# An antibody Fv against a bacterial GFA family protein

A loop tryptophan, neighbored by acidic residues and the phenylalanines of a helix, marked the binding site on this bacterial GFA family protein. All structures and binding effects described here were computed, not measured.

Target: MSSKGITGQCLCGDIKLVVATPPDHFEACHCDMCRRWGGGAFLAFDGGCDVVVTGTPSVYDSSEWAERGFCGSCGSHLFYRIKQNQQYMLPMGLFPELKQTPFTQEIFIDEKPSYYGFANETKKMTGEEAFAAFAAQGRENEE

Starting Fv: VH: QVQLVQSGAEVKKPGSSVKVSCKVSGGTFRNYIINWVRQAPGQGLEWMGRIRPFPVETNYAQKFQGRVTITADESTSTAYMELSSLRSEDTAVYYCARVLFPFALAIWGQGTMVTVSS VL: DIQMTQSPSSLSASVGDRVTITCQASQDIIIFLNWYQHKPGKAPNLLISDASRLQTGVPSRFSGSGSGTHFTFTISSLQPEDIATYYCQHSAYKSPSTFGQGTKLEIK

Modelled complex:
């Protein structure tokens, strides 16, 4: 049976996202910008570079390396996207099919405030460690 | 295409201050992390500090802490480096440079010569 | 601030030689080390980021390696246009940056 990918959508349905390779894990990002954007940790998975977006998201150019998409009609947060390679980090909540996906990683743990924590056992990484891991991924992709 | 254009050469007296500008053309200025680097005659490159224009965050080399102030003006897409209490050893070419992902200085201004003499 | 120690301070080599420059950090900087070429009258030119990532348009004779505290920059076959001073630099997300003292490379 071939993989058909998974589909997510914004609250109003105007924007749909299709991810070719469903994730086998997800992470929380605790960085200052993610918390300012969504009001808490950003619970997301790596959707890769082959995400298909239907509809027209609003896009905010949030840093030297990334942009953040949302629905202009309903405000739903749709993605964090790395400009260099168009890699998408996608909110878990947009994809109802992902009920069993394990929560395995927390990044930017050095920016997490003390007023919350997850009970899950996760691998925890500082912001610098997270950037180093991304850089290592890029070198493998260039091979 | 992004360019960094710096203000012209300056001659200053000891004890005074200098403020060098770095105008960024192209792109989204508020996202650009701007670094300041100098080179005195016969010396190596020396990192002074950097700014993220929004939300504002600065970081300075310990050697310059208390003497350097780096600012940014989004309305003019210009970063500034001000060095106070100038001494003759502050005679140098001053560069602004922009970070490209992840943290390397890929785009440089043309340099500004600052001469400190009595 | 992290200190960066570069070796050697100067180097003389012939065209076609393999040239090696090293850089030592005073503490673990993971892979956050960059290499620059600086020629008189020009702004510095980024060659390698993140210890080993060759920048677009930079000839393949240039390479970098290392992690942690010890890093190496290599020119596999020196060319006349490679006369310059070379610098390593630690640069990371939120910590202060530091340049090494430089290596002046000359052709014999």
């Amino acid at each position: 049976m071939s993989s058909k990918g998974i589909t997510g959508q914004c609250l109003c349905g105007d924007i749909k996202l299709v991810v070719a390779t469903p994730p086998d894990h997800f992470e929380a990002c605790h960085c200052d910008m993610c918390r300012r954007w969504g009001g808490g940790a950003f619970l997301a998975f790596d959707g890769g570079c082959d995400v298909v977006v239907t509809g027209t998201p609003s896009v905010y150019d949030s840093s030297e390396w990334a942009e953040r998409g949302f629905c202009g009609s309903c405000g739903s947060h749709l993605f964090y996207r790395i400009k260099q390679n168009q890699q998408y980090m996608l909110p878990m909540g947009l994809f109802p099919e992902l009920k069993q996906t394990p929560f395995t990683q927390e990044i930017f743990i050095d920016e997490k405030p003390s007023y919350y924590g997850f009970a899950n056992e996760t691998k925890k990484m500082t912001g610098e460690e997270a950037f180093a891991a991304f850089a290592a991924q890029g070198r493998e992709n260039e091979e | 295409q992004v360019q960094l254009v710096q203000s012209g050469a300056e001659v200053k007296k000891p004890g005074s201050s200098v403020k060098v500008s770095c105008k960024v053309s192209g792109g989204t200025f508020r996202n650009y992390i701007i670094n300041w680097v100098r080179q005195a005659p016969g010396q190596g490159l020396e990192w002074m500090g950097r700014i993220r224009p929004f939300p504002v965050e600065t970081n300075y080399a310990q050697k310059f802490q208390g003497r350097v102030t780096i600012t940014a003006d989004e309305s003019t897409s210009t970063a500034y480096m001000e060095l106070s209490s100038l001494r003759s050893e502050d005679t140098a070419v001053y560069y602004c440079a922009r970070v490209l992902f992840p943290f390397a200085l890929a785009i440089w201004g043309q340099g500004t010569m600052v001469t400190v003499s009595s | 601030d992290i200190q960066m120690t570069q070796s050697p301070s100067s180097l003389s080599a012939s065209v076609g030689d393999r040239v090696t420059i090293t850089c030592q950090a005073s503490q673990d900087i993971i892979i956050f080390l960059n290499w620059y070429q600086h020629k008189p009258g020009k702004a510095p030119n980024l060659l390698i980021s993140d210890a080993s990532r060759l920048q677009t348009g930079v000839p393949s004779r240039f390479s970098g390696s290392g992690s942690g505290t010890h890093f190496t920059f290599t020119i596999s076959s020196l060319q006349p246009e490679d006369i310059a001073t070379y610098y390593c630099q630690h640069s990371a997300y939120k910590s202060p940056s530091t340049f090494g003292q430089g290596t002046k490379l000359e052709i014999k």

Numbering runs sequentially along each chain. Binder residues carry VH or VL, and all others belong to the target. The starting Fv served as the first lead.

## Trial 1: VH p.Tyr32Gln + VL p.Ser95Thr

VH Tyr32 in CDR-H1 rested against Glu64, and VL Ser95 in CDR-L3 grazed Glu128. The pair left predicted affinity about unchanged. Both replacements kept those contacts, suggesting that Glu64 did not require an aromatic neighbor.

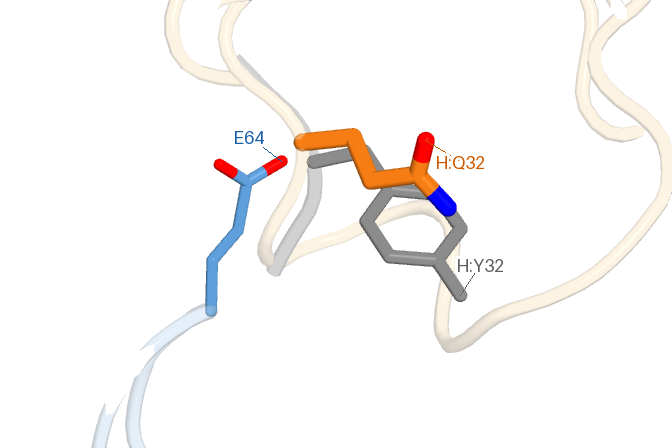
VH p.Tyr32Gln beside Glu64, with the old side chain gray, the new orange and the target blue. The close-ups each come from a single predicted structure, whose polar contacts are dashed; the description keeps to bonds found in a majority of the models.

## Trial 2: VH p.Phe101Ile + VL p.Ile30Thr

VH Phe101 in CDR-H3 lay against Trp65, Phe131 and Phe134, while VL Ile30 in CDR-L1 brushed Glu128 and Ala132. Modelled binding showed a loss relative to the current lead. The isoleucine missed Phe134, the threonine missed Glu128, and VH Thr28 lost its hydrogen bond to Asp61. New contacts elsewhere apparently did not compensate.

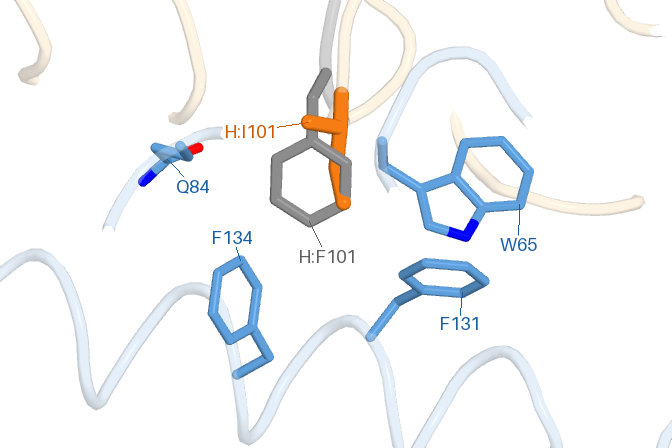
VH p.Phe101Ile with Trp65, Phe131 and Phe134.

## Trial 3: VH p.Arg98Ser + VH p.Phe101Tyr

VH Arg98 in CDR-H3 formed a salt bridge with Glu64, and VH Phe101 contacted the aromatic cluster. The predicted effect on binding was strongly negative. No reliable complex emerged, perhaps because serine could not pair with the acid or the added hydroxyl fitted poorly.

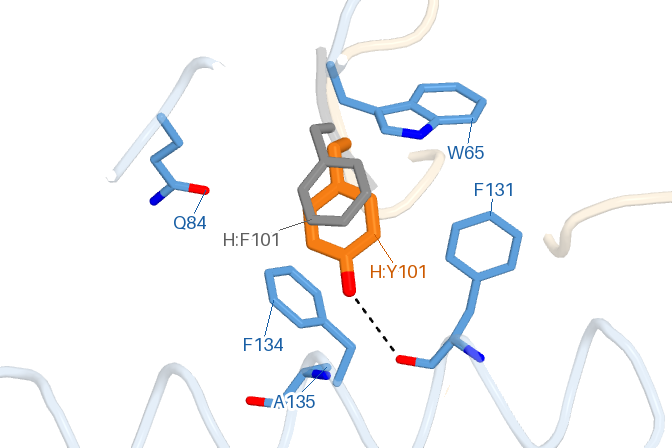
VH p.Phe101Tyr with Trp65, Phe131 and Phe134.

## Trial 4: VH p.Tyr32Phe + VH p.Phe103Tyr

VH Tyr32 met Glu64, and VH Phe103 in CDR-H3 met Phe131. Computed affinity fell far below that of the current lead. Both rings kept their partners, so the contacts did not explain the loss.

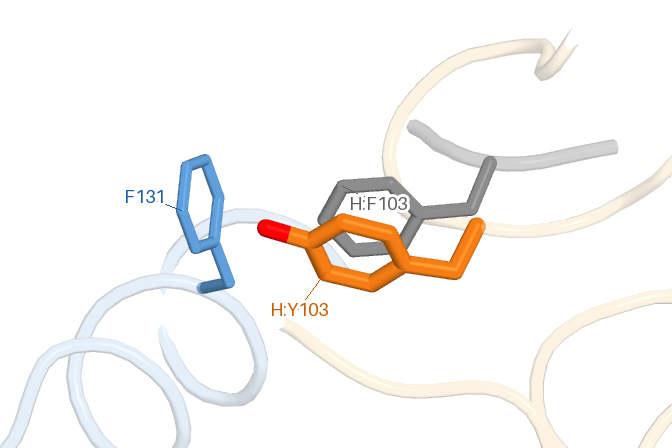
VH p.Phe103Tyr beside Phe131.

## Trial 5: VH p.Thr28Ser + VL p.Ile30Gly

VH Thr28 in CDR-H1 hydrogen-bonded to Asp61, and VL Ile30 skimmed Glu128 and Ala132. These changes sharply lowered predicted affinity. The serine only grazed Asp61 and the glycine made no lasting contact, probably loosening both ends of the interface.

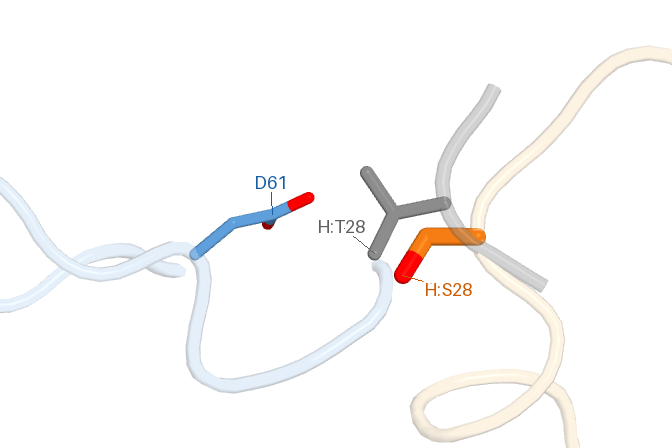
VH p.Thr28Ser beside Asp61.

## Trial 6: VH p.Tyr32Asp + VL p.Asp50Lys

VH Tyr32 adjoined Glu64, and VL Asp50 in CDR-L2 shared a backbone hydrogen bond with Arg139. The modelled result was a large loss of binding. The Fv could not be placed reliably. Each change put a like charge near the old partner, making repulsion plausible.

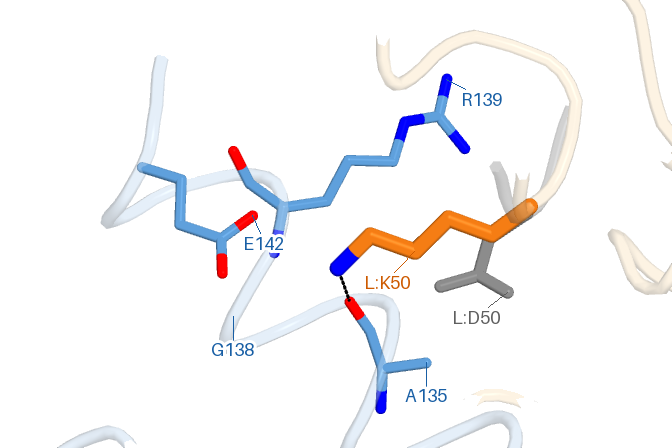
VL p.Asp50Lys with Arg139 and Glu142.

## Trial 7: VH p.Phe103Gln + VL p.Arg53Phe

VH Phe103 touched Phe131, and VL Arg53 in CDR-L2 formed a salt bridge with Glu142. The effect on computed binding was severely negative. The binding mode became uncertain, possibly through losing the aromatic contact, the charge pair or both.

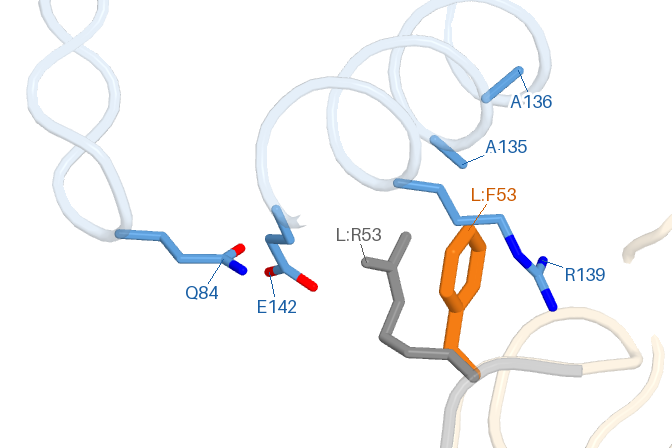
VL p.Arg53Phe with Arg139 and Glu142.

## Trial 8: VL p.Ile30Leu + VL p.Ser95Arg

Both original residues lightly touched Glu128, and VL Ile30 also brushed Ala132. Predicted affinity rose above that of the current lead, and both changes were kept. The leucine settled against Glu128, Glu129 and Ala132, while the arginine formed a salt bridge with Glu128. Better shape and charge matching along this acidic helix likely outweighed the lost hydrogen bond between VL Asp50 and Arg139.

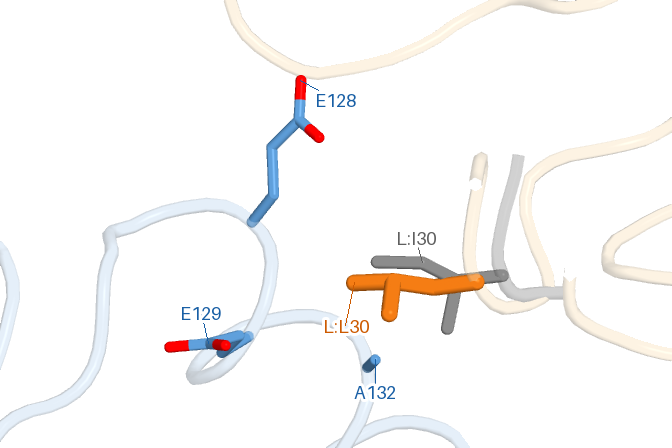
VL p.Ile30Leu with Glu128, Glu129 and Ala132.

## Trial 9: VH p.Phe101Met + VL p.Ser52Glu

VH Phe101 spanned the aromatic cluster, and VL Ser52 in CDR-L2 now only grazed Arg139. The pair held predicted affinity roughly steady and was not adopted. The methionine retained only Trp65, whereas the glutamate gained a salt bridge with Arg139, so the effects may have cancelled.

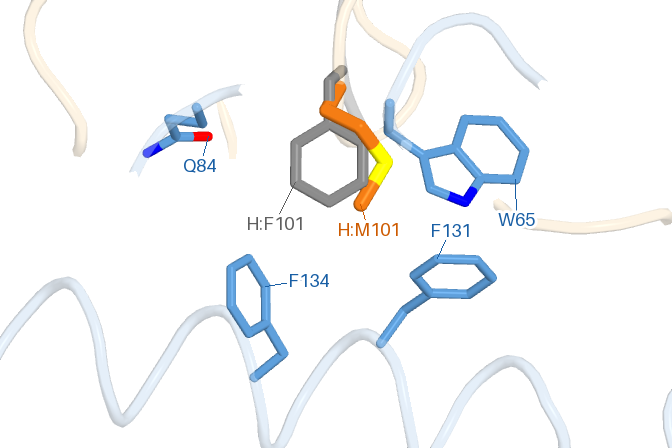
VH p.Phe101Met with Trp65, Phe131 and Phe134.

## Trial 10: VH p.Phe103Met + VL p.Arg95Tyr

VH Phe103 leaned on Phe131, and VL Arg95 paired with Glu128. Modelled binding suffered a heavy loss against the current lead. No dependable complex was obtained. Methionine lacked the ring and tyrosine the charge, and either could have mattered.

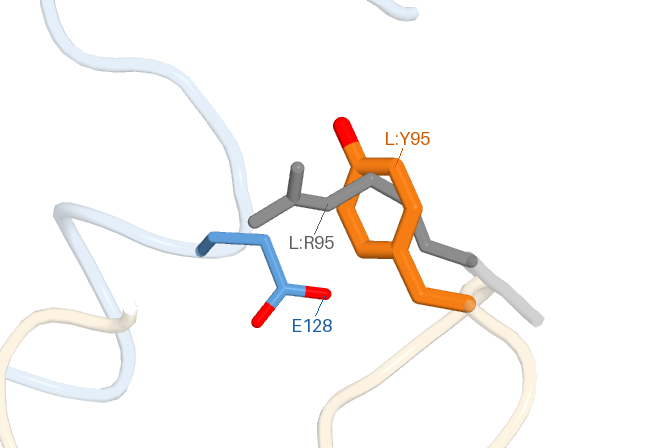
VL p.Arg95Tyr beside Glu128.

## Trial 11: VH p.Phe103Tyr + VL p.Arg95Tyr

The same contacts, with Phe131 and Glu128, were involved. The predicted effect was strongly negative, again without a trustworthy binding mode. Keeping a ring at VH 103 was evidently insufficient alongside the loss of the arginine.

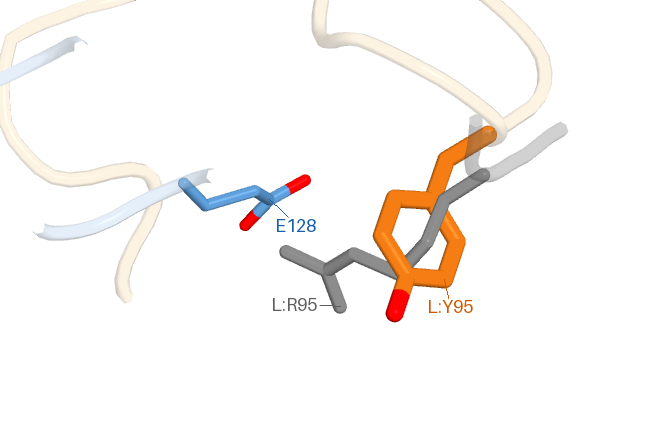
VL p.Arg95Tyr with Glu128.

## Trial 12: VH p.Arg98Ser + VH p.Phe101Asn

VH Arg98 paired with Glu64, and VH Phe101 covered Trp65, Phe131 and Phe134. Computed affinity stood far below that of the current lead. The replacements merely brushed Glu64 and Trp65, respectively, and VH Asn31 lost a hydrogen bond to Asp61. Small polar side chains probably supplied too little charge and nonpolar surface.

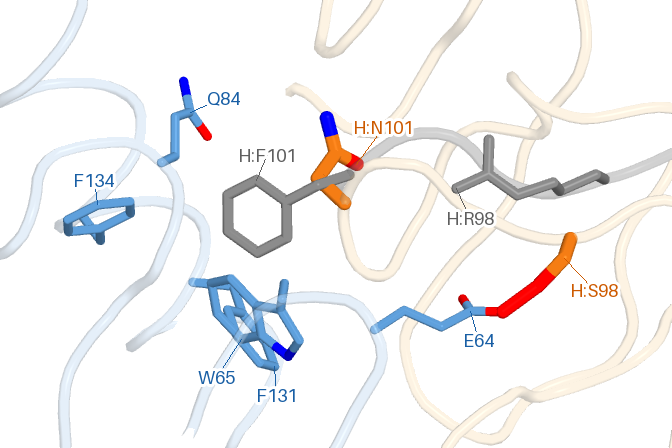
VH p.Arg98Ser and VH p.Phe101Asn with Glu64, Trp65, Phe131 and Phe134.

## Trial 13: VH p.Thr28Asn + VL p.Ala92Ser

In the current lead, VH Thr28 only skimmed Asp61, and VL Ala92 in CDR-L3 rested against Glu128. The changes raised predicted affinity and were carried forward. Each new side chain hydrogen-bonded to its acidic neighbor, and the bond between VL Asp50 and Arg139 returned. Placing donors beside carboxylates was the likely benefit.

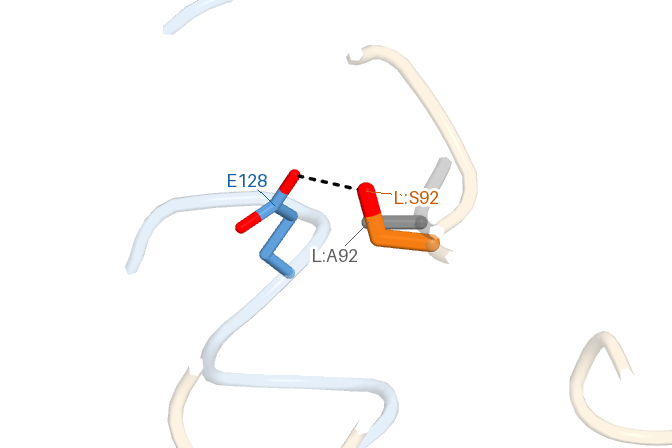
VL p.Ala92Ser beside Glu128.

## Trial 14: VH p.Asn31Leu + VH p.Phe103Leu

VH Asn31 in CDR-H1 hydrogen-bonded to the side chain and backbone of Asp61 and touched Ser63, while VH Phe103 met Phe131. Modelled binding declined relative to the current lead. VH Leu31 touched Ser63 and Glu64 but could not replace those bonds, VH Asn28 also released Asp61, and VH Leu103 lost steady target contact. Any of these losses could have contributed.

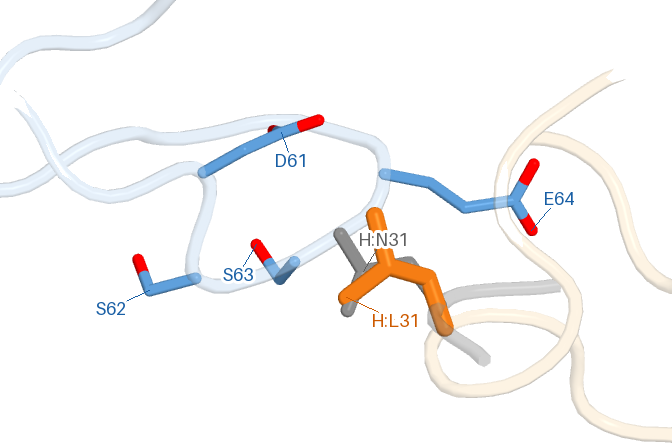
VH p.Asn31Leu with Asp61, Ser63 and Glu64.

## Trial 15: VH p.Arg52Leu + VH p.Arg98Lys

VH Arg52 in CDR-H2 had no persistent target contact, and VH Arg98 paired with Glu64. The predicted effect on binding was positive, and this variant became the current lead. The lysine preserved the salt bridge and the leucine remained out of contact, leaving the gain unexplained.

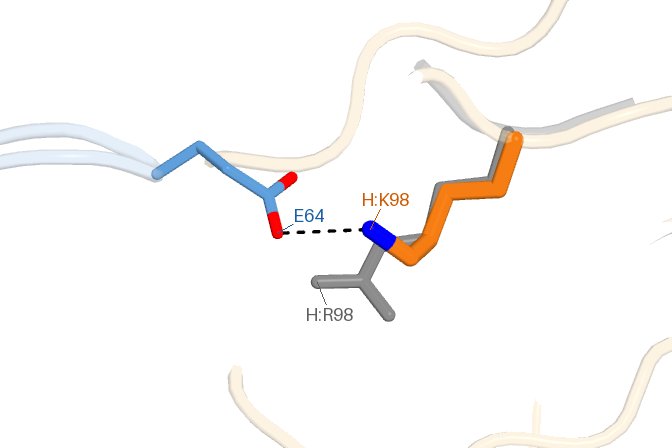
VH p.Arg98Lys beside Glu64.

## Trial 16: VL p.Leu30Pro + VL p.Ile31Phe

In CDR-L1, VL Leu30 lay against Glu128 and Glu129, and VL Ile31 against Ala132. Computed affinity dropped below that of the current lead. The proline only grazed Ala132, while the phenylalanine reached Ala136 and Arg139 instead. Giving up the fit against the glutamates may have been the cost.

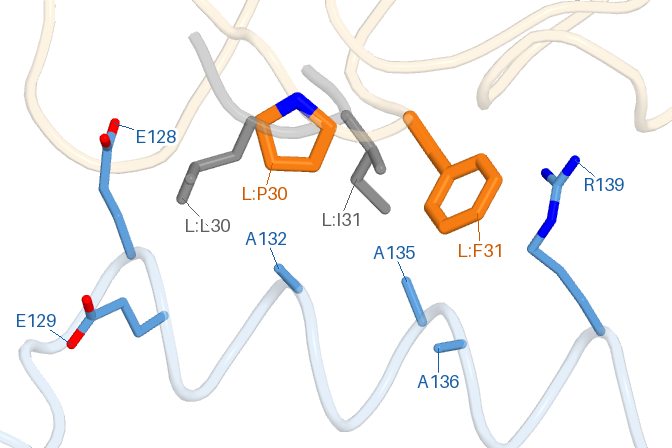
VL p.Leu30Pro and VL p.Ile31Phe with Glu128, Glu129, Ala132, Ala136 and Arg139.

## Trial 17: VH p.Phe101Val + VL p.Asp50Gln

VH Phe101 contacted the aromatic cluster, and VL Asp50 shared its backbone hydrogen bond with Arg139. The pair left predicted affinity about level and was not retained. The glutamine kept that bond, the valine lost steady contact, and VL Tyr93 gained contact with Glu128. The ring at VH 101 thus seemed less essential than its contacts implied.

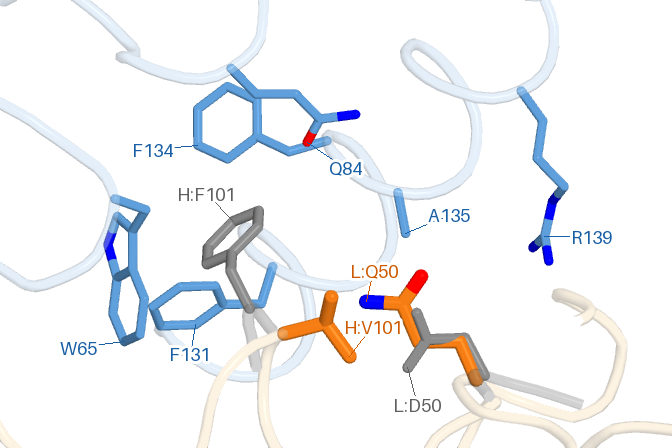
VH p.Phe101Val and VL p.Asp50Gln with Trp65, Phe131, Phe134 and Arg139.

## The resulting Fv

The best design came from trial 15 and was predicted to bind far better than the start, with a confidently modelled interface. It carried VH p.Thr28Asn + p.Arg52Leu + p.Arg98Lys and VL p.Ile30Leu + p.Ala92Ser + p.Ser95Arg.

Final Fv: VH: QVQLVQSGAEVKKPGSSVKVSCKVSGGNFRNYIINWVRQAPGQGLEWMGRILPFPVETNYAQKFQGRVTITADESTSTAYMELSSLRSEDTAVYYCAKVLFPFALAIWGQGTMVTVSS VL: DIQMTQSPSSLSASVGDRVTITCQASQDILIFLNWYQHKPGKAPNLLISDASRLQTGVPSRFSGSGSGTHFTFTISSLQPEDIATYYCQHSSYKRPSTFGQGTKLEIK

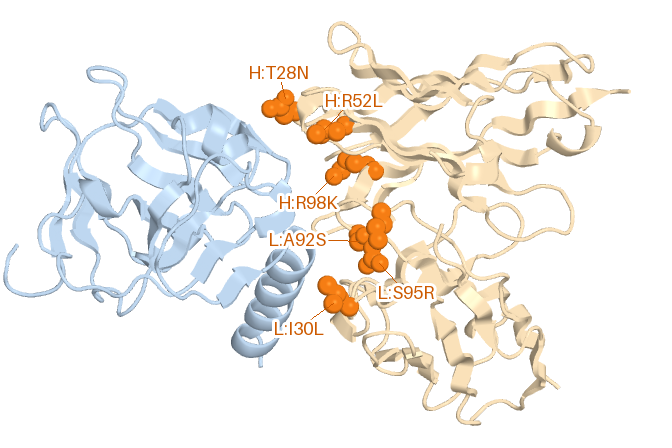
The final complex, with the target pale blue, the binder pale orange and changed side chains as orange spheres.

## What the target wanted

Because changes came in pairs, individual preferences remained inferences. The predictions favored hydrogen-bond donors and positive charges facing the target's acids: asparagines at VH 28 and 31 for Asp61, a basic VH 98 for Glu64, and VL Ser92 and VL Arg95 for Glu128. VL Tyr93 and VL Lys94, never varied, engaged Glu111.

Along the helix, the predictions favored leucine at VL 30 and phenylalanine at VH 103 against Phe131, a contact shared by the untested VL Phe32. Every variant replacing VH Phe103 fared worse. VH 101 was more forgiving, accepting methionine or valine alongside a second change.

The predictions argued against serine at VH 98, tyrosine at VL 95, small residues or proline at VL 30, and introducing like charges beside Glu64 and Arg139.